# A minibinder for a RiboL-PSP-HEPN domain-containing protein

This site on a RiboL-PSP-HEPN domain-containing protein from Pseudomonadota poses a problem of mixed chemistry. Its helices display isoleucine, valine and tryptophan among many lysines and arginines and several acids, so a binder has to meet oily and charged surfaces side by side. All structures and binding outcomes here were computed, and none was measured.

Target: MFSVSFGSERREAKIRKIGEKDPTTAVIIAAVPFEWMLKRTILKLGQSPTSALREQLEQVYSISDRGNREGYLSIWRREVQPRFRQAALGTVLGKLTSIKDNAMAVRGRVVHGNGTVSDGKAHEAIELFLTSGEKLREFTLKNGDDLDSRLKTRIKERSD

Starting binder: SDADLFREIRELLDDFLRDVDNDDDDDDDDDDDGDDFNDYFRRYAYDNFSLAFRRLAAREARS

Co-folded model of the target and the binder:
């Protein structure tokens, strides 16, 4: 029953309220909890030492790989899927291409000022960020962890 | 009004940061990397909200 905190619901309502008055600015804001939830899900459910994985994730802001730099999809495949075999990122989120093209790319256009972002596209991006974040929270809970609980460290073993 | 919008965004930032701060409580293990990720998230959230505030200020100046 308590899979989502009251703070999360209040936060999402505030983001939508901001979006009613300034949709493009609200896209920037909505991306914050999504990026947090995605990175934190990988940290909690991944298999690599926590500090090494955190350093990689701090440099990741795209779904797909960019040149030699891994995107979320590749990292998820390496870190999460070995532990949860039926859980490809696209299966968890259900709208991976839309999240890439209609949320993350839209945020990029807003942040960099590249072209015009209509209110309709901004509203769609906001909803994609918010609903996808909640799917990550639900997935983490289903698999024995909680995005709101303390992050437990994984340390590479030394047998010296 | 835009003043109301600035206030709503400020309250949202404070709410996010409060949730992150609560995650830091009651650690008996000195080797915990959780604090480092929370510092990263605080900085990430602050940077994006600062950009949002600058956008609102610039828009108001043009209206």
């Amino acid at each position: 029953m308590f899979s989502v905190s009251f703070g999360s619901e209040r936060r999402e309502a505030k983001i939508r309220k901001i979006g009613e008055k300034d949709p493009t600015t609200a896209v920037i804001i909505a991306a914050v909890p999504f990026e947090w939830m995605l990175k934190r899900t990988i940290l909690k459910l991944g298999q690599s030492p926590t500090s090494a994985l955190r350093e990689q994730l701090e440099q990741v802001y795209s779904i797909s790989d960019r040149g030699n730099r891994e995107g979320y999809l590749s990292i998820w495949r390496r870190e999460v899927q070995p532990r949860f075999r039926q859980a490809a990122l696209g299966t968890v989120l259900g709208k991976l291409t839309s999240i890439k093209d209609n949320a993350m790319a839209v945020r990029g256009r807003v942040v960099h000022g590249n072209g015009t972002v209509s209110d309709g596209k901004a509203h769609e991006a906001i909803e994609l960020f918010l609903t996808s974040g909640e799917k990550l929270r639900e997935f983490t809970l289903k698999n024995g962890d909680d995005l709101d609980s303390r992050l437990k460290t994984r340390i590479k073993e030394r047998s010296d | 009004s835009d003043a109301d919008l600035f206030r709503e965004i400020r309250e949202l930032l404070d709410d996010f940061l409060r949730d992150v701060d609560n995650d830091d409580d009651d650690d008996d293990d000195d080797d915990d990397d959780g604090d480092d990720f929370n510092d990263y998230f605080r900085r990430y959230a602050y940077d994006n909200f600062s950009l949002a505030f600058r956008r609102l200020a610039a828009r108001e100046a043009r209206s």

The 63-residue binder had two helices joined by an acidic loop. Each round applied one or more swaps to the reference, the best binder so far, and was judged against it.

## Phe41Tyr

Phe41Tyr left predicted binding about as it was, and was not kept. In the binder's second helix, phenylalanine lay against target Trp36. Tyrosine preserved that contact and also reached Val32, with no evident benefit.

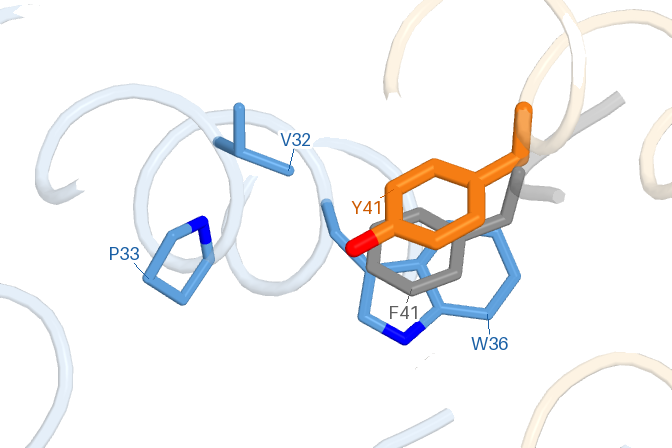
Phe41Tyr with target Val32, Pro33 and Trp36, showing the old side chain in gray, the new one in orange and the target's residues in blue. Only one of the repeated predictions is pictured each time, with dashes for its possible hydrogen bonds; only those that persist from model to model count as bonds in the text.

## Glu8Arg

The sequence containing Glu8Arg was predicted to bind more loosely, and was dropped. This first-helix glutamate had formed salt bridges with target Lys14 and Lys17 and touched Ile18. Arginine made no consistent contact, and the binder's pose changed. A positive charge probably suited the two lysines poorly.

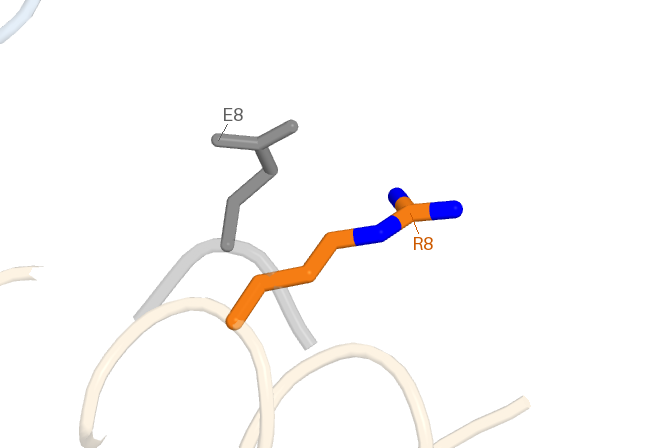
Glu8Arg, with the old binder laid onto the new pose and no target residue near enough to draw.

## Arg59Glu

In the model, Arg59Glu left the binder no better or worse at binding, so the reference stood. Near the end of the second helix, a salt bridge with target Asp22 gave way to two neighboring acids, and binder Arg55 lost its hydrogen bond to target Thr25. The bridge apparently contributed little.

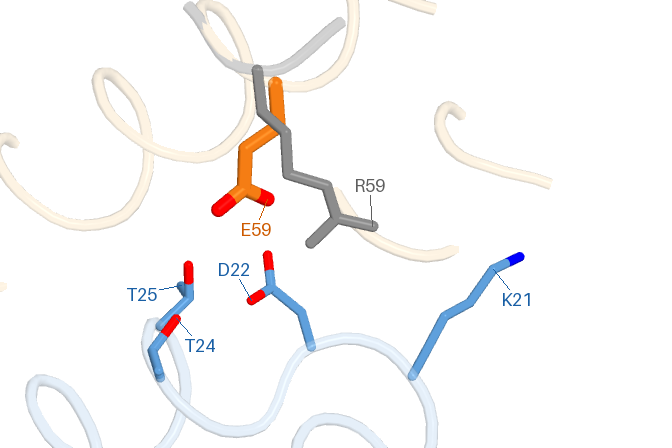
Arg59Glu with target Lys21, Asp22, Thr24 and Thr25.

## Asp2Tyr

For Asp2Tyr, the predicted result was a gain in binding, and the variant became the reference. Neither residue, at the start of the first helix, touched the target consistently in this comparison, so the contacts did not explain the gain.

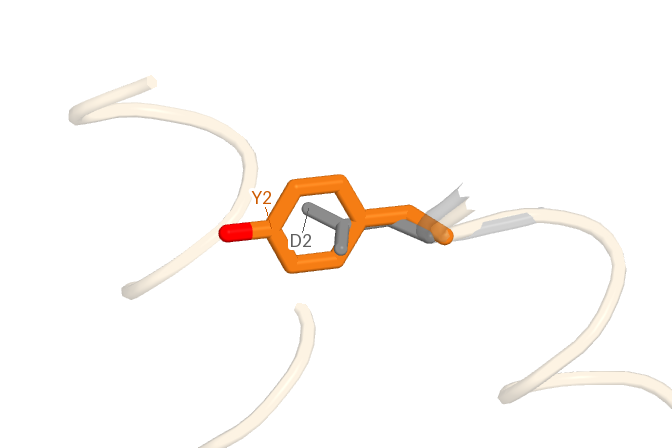
Asp2Tyr, with no target residue near enough to draw.

## Leu5Val

Modeling suggested that the binder retained its affinity upon Leu5Val, which was not adopted. The smaller first-helix side chain still rested against target Lys21, while binder Asp27 gained a salt bridge with target Arg150. Leucine's extra length seemed dispensable.

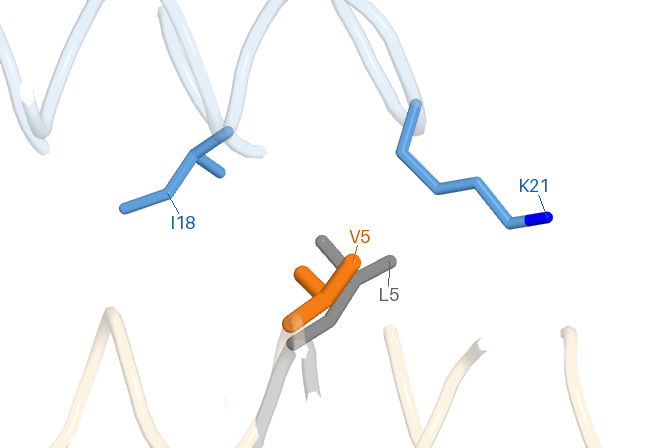
Leu5Val with target Ile18 and Lys21.

## Glu8Leu

Glu8Leu strengthened predicted binding and was carried forward. Leucine gave up glutamate's salt bridges and instead lay against target Lys14, Lys17 and Ile18. Lysine has a hydrocarbon stem beneath its charged tip, and covering those stems and the isoleucine was plausibly worth more than pairing exposed charges. That reading also fitted the poorer showing of arginine here.

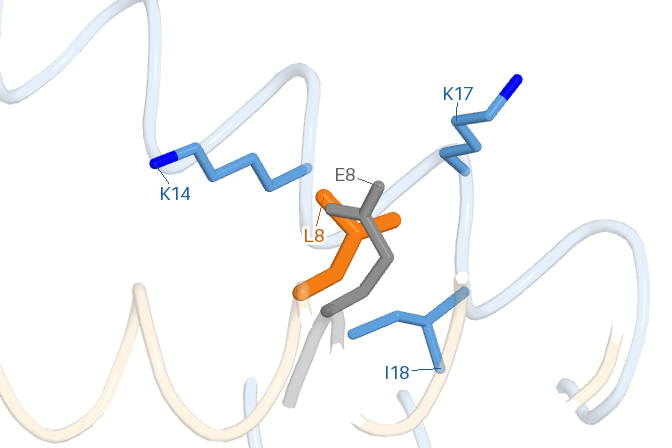
Glu8Leu with target Lys14, Lys17 and Ile18.

## Ala52Met

The sequence containing Ala52Met was predicted to bind far more loosely, and was discarded. Alanine in the second helix had sat against target Ile29, whereas the methionine variant could not be placed reliably. The likeliest inference was that the gap had no room for a long side chain.

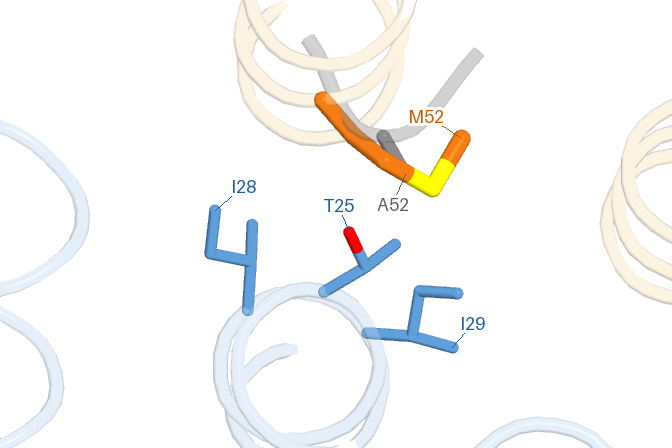
Ala52Met with target Thr25, Ile28 and Ile29.

## Leu51Phe

In the model, Leu51Phe left the binder worse at binding, and leucine stayed. Both second-helix side chains contacted target Ile28 and Val111, and binder Arg55 even added a contact with target Val110. The contacts did not account for the loss, though a rigid ring may have fitted less comfortably.

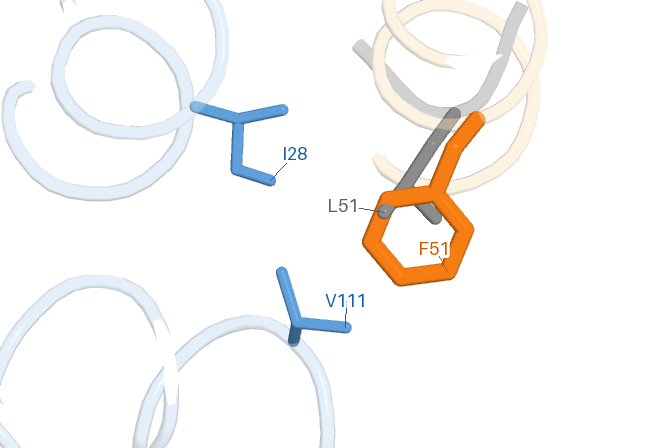
Leu51Phe with target Ile28 and Val111.

## Leu12Glu

With Leu12Glu, the predicted result was a large loss in binding, and the reference was retained. Leucine in the first helix had nestled against target Arg11, Lys14 and Ile15. With glutamate, no dependable binding pose emerged. Despite the positive neighbors, this spot probably needed hydrocarbon, since burying a carboxylate means stripping away its water.

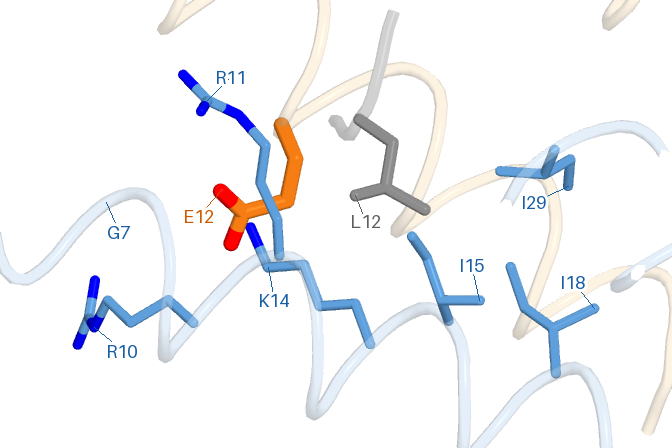
Leu12Glu, laid onto the earlier design's pose, with target residues including Arg11, Lys14, Ile15, Ile18 and Ile29.

## Asp36Arg

Modeling suggested that the binder gained affinity upon Asp36Arg, which entered the reference. Both residues at this second-helix position only grazed target Glu58. Replacing an acid with a base may have improved the electrostatics nearby, but no new salt bridge appeared to support that explanation.

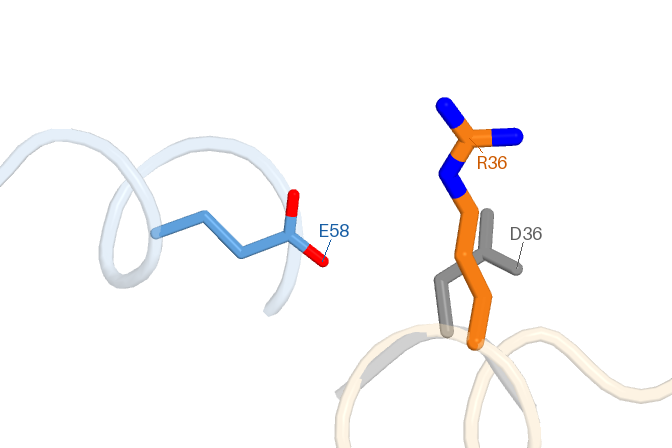
Asp36Arg with target Glu58.

## Asp19Glu, Asp26His, Tyr40Ser and Tyr44Arg

Together, Asp19Glu, Asp26His, Tyr40Ser and Tyr44Arg strengthened predicted binding, and all four were carried forward. In the first helix, Glu19 kept the salt bridge with target Arg11 and added a hydrogen bond to Trp36, although it lay near the similarly charged Asp148. Binder Asp15 switched its salt bridge from target Arg11 to Lys14. In the loop, His26 gave up a bridge with target Arg150 and only brushed it.

In the second helix, Ser40 still touched target Glu58 but lost tyrosine's hydrogen bond to Lys39. Arg44 traded tyrosine's packing against target Val32 and Glu35 for a salt bridge with Glu35 and contact with Tyr61, while approaching the positive Arg107. The new polar pairings may have outweighed the losses, but no single swap could be credited.

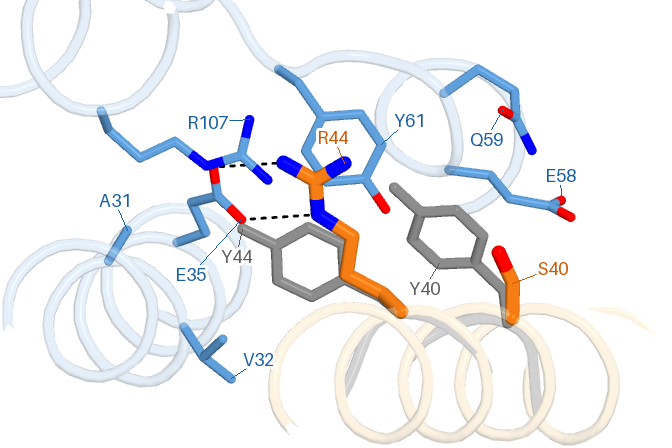
Tyr44Arg and Tyr40Ser with target residues including Val32, Glu35, Glu58, Tyr61 and Arg107.

## Leu12Asp

The sequence containing Leu12Asp was predicted to bind much more loosely, and was set aside. Aspartate formed a salt bridge with target Arg11 but lost leucine's packing against Arg11, Lys14 and Ile15. Along the same helix, binder Leu8 lost contact with target Lys14, Phe16 with target Pro33, and Glu19 its hydrogen bond to target Trp36. As with glutamate, charge seemed a poor substitute for nonpolar bulk here.

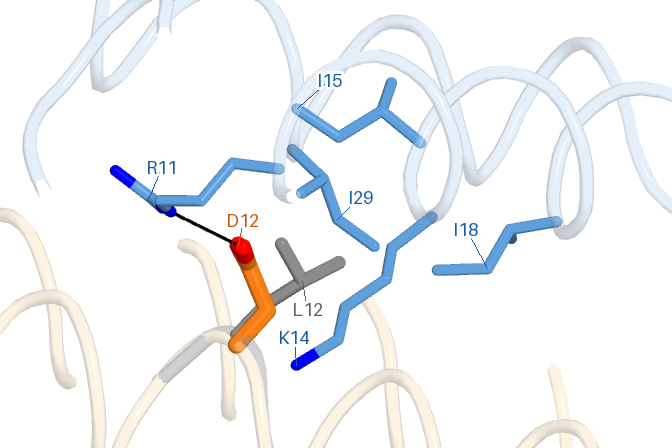
Leu12Asp with target Arg11, Lys14, Ile15, Ile18 and Ile29.

## Asn48Thr

In the model, Asn48Thr left the binder about equally good at binding, and was not kept. Threonine preserved the second helix's contacts with target Ile28 and Val32 but lost the hydrogen bond to Arg107. Binder Asp25 meanwhile gained a salt bridge with target Arg150. The hydrogen bond appeared to be expendable.

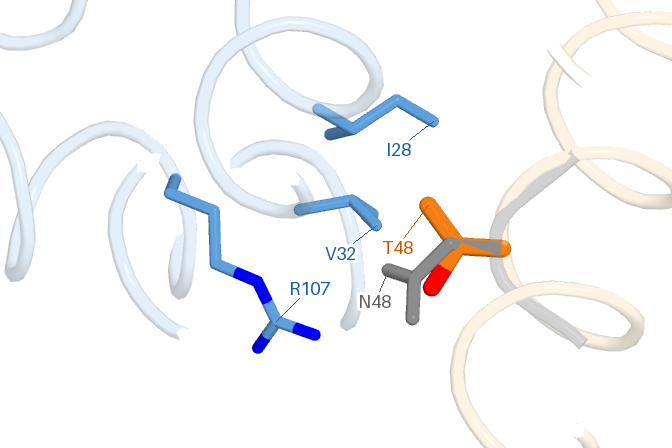
Asn48Thr with target Ile28, Val32 and Arg107.

## Val20Ile

For Val20Ile, the predicted binding result was parity with the reference, which stayed in place. Both first-helix residues leaned on target Trp36, and binder Phe41 picked up contact with target Lys39. Valine apparently already supplied enough nonpolar surface.

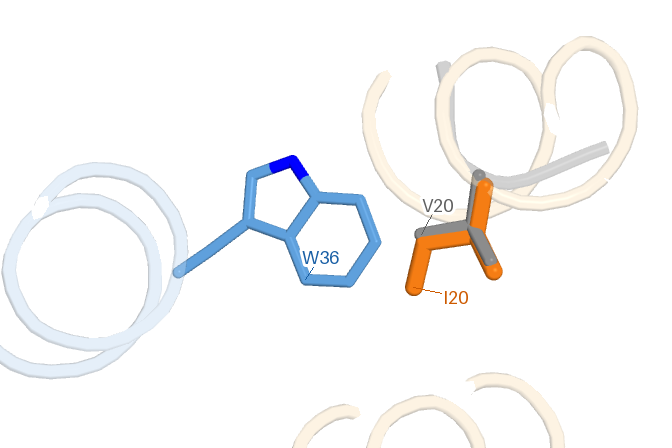
Val20Ile with target Trp36.

## Asn48Glu

Modeling suggested that the binder retained its affinity upon Asn48Glu, and asparagine remained. Glutamate still contacted target Ile28 and Val32, and turned the hydrogen bond with Arg107 into a salt bridge. Taken with the threonine result, this implied that the link to Arg107 mattered little.

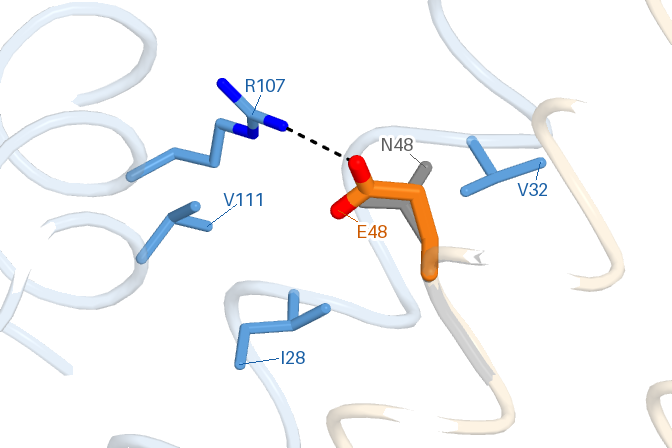
Asn48Glu with target Ile28, Val32, Arg107 and Val111.

## Ile9Ser, Arg36Tyr, Phe41Asn and Arg44Lys

Together, Ile9Ser, Arg36Tyr, Phe41Asn and Arg44Lys weakened predicted binding, and none was kept. In the first helix, Ser9 scarcely reached target Ile18 and Ile29, which isoleucine had covered. In the second, Tyr36 lost a faint contact with target Glu58. Asn41 kept target Trp36 and hydrogen-bonded to Lys39, but let go of Val32 and Glu35. Lys44 lost target Glu35 and Tyr61 and sat near the positive Lys39.

Thinner nonpolar packing and the missing salt bridge were both plausible causes, which this round could not separate.

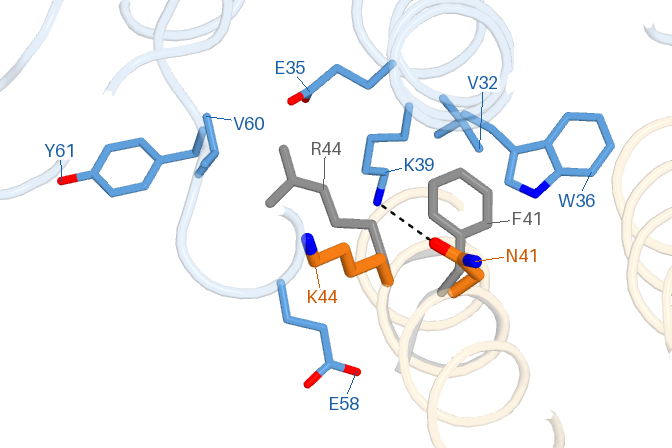
Phe41Asn and Arg44Lys with target residues including Val32, Glu35, Trp36, Lys39 and Tyr61.

## Leu5Val, Phe16Met, Asp25Glu and Asn48Ser

The sequence containing Leu5Val, Phe16Met, Asp25Glu and Asn48Ser was predicted to bind about as tightly as the reference, and did not replace it. Val5 kept target Ile18 and Lys21. Also in the first helix, Met16 retained target Val32 and Pro33 and added Arg11 and Trp36. Glu25 in the loop lost a fleeting contact with target Arg150, and Ser48 only skimmed target Ile28, Val32 and Arg107. The swaps may each have been mild, or their effects may have canceled.

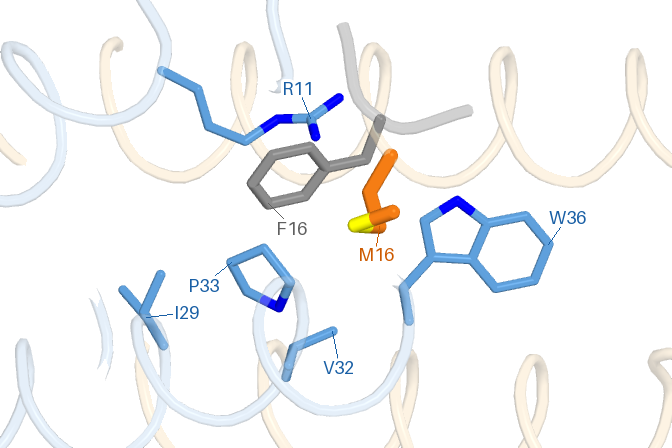
Phe16Met with target Arg11, Ile29, Val32, Pro33 and Trp36.

## Asn22Glu

In the model, Asn22Glu left the binder no better or worse at binding, and was not adopted. Near the end of the first helix, a glancing contact with target Arg150 became a backbone hydrogen bond, apparently too peripheral to matter.

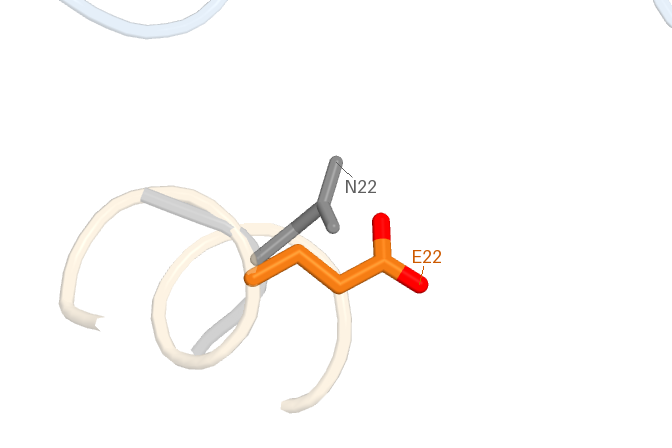
Asn22Glu, with no target residue near enough to draw.

## The resulting binder

The best design carried Asp2Tyr, Glu8Leu, Asp19Glu, Asp26His, Asp36Arg, Tyr40Ser and Tyr44Arg. It was predicted to bind far better than the start, with a confidently modeled interface in which binder Tyr2 rested against target Lys21.

Final binder: SYADLFRLIRELLDDFLREVDNDDDHDDDDDDDGDRFNDSFRRRAYDNFSLAFRRLAAREARS

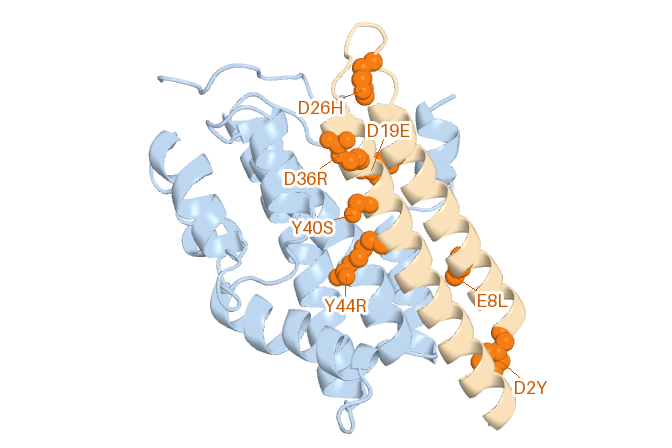
The final complex, with the target in pale blue, the binder in pale orange and the side chains that differ from the start as orange spheres.

## What this target wants

The predictions favored nonpolar side chains along the first helix. Binder Leu12 against target Arg11, Lys14 and Ile15 and binder Leu8 against target Lys14, Lys17 and Ile18 had the clearest support. Binder Ile9, Phe16 and Val20 extended that surface, although positions 9 and 16 were never varied alone. In the second helix, the models preferred small Ala52 against target Ile29 and aliphatic Leu51 against target Ile28 and Val111, and accepted either aromatic tried at position 41.

Around that core, the predictions favored binder Tyr2 and Arg36, for uncertain reasons. Binder Glu19 paired with target Arg11 and binder Arg44 with target Glu35, but these were supported only as part of a group. Binder positions 5, 20, 22, 48 and 59 tolerated the swaps tried.

The predictions argued against acids at binder position 12, arginine at 8, phenylalanine at 51 and methionine at 52. Above all, they discouraged trading well-seated hydrocarbon for an acid simply because a target lysine or arginine lay nearby.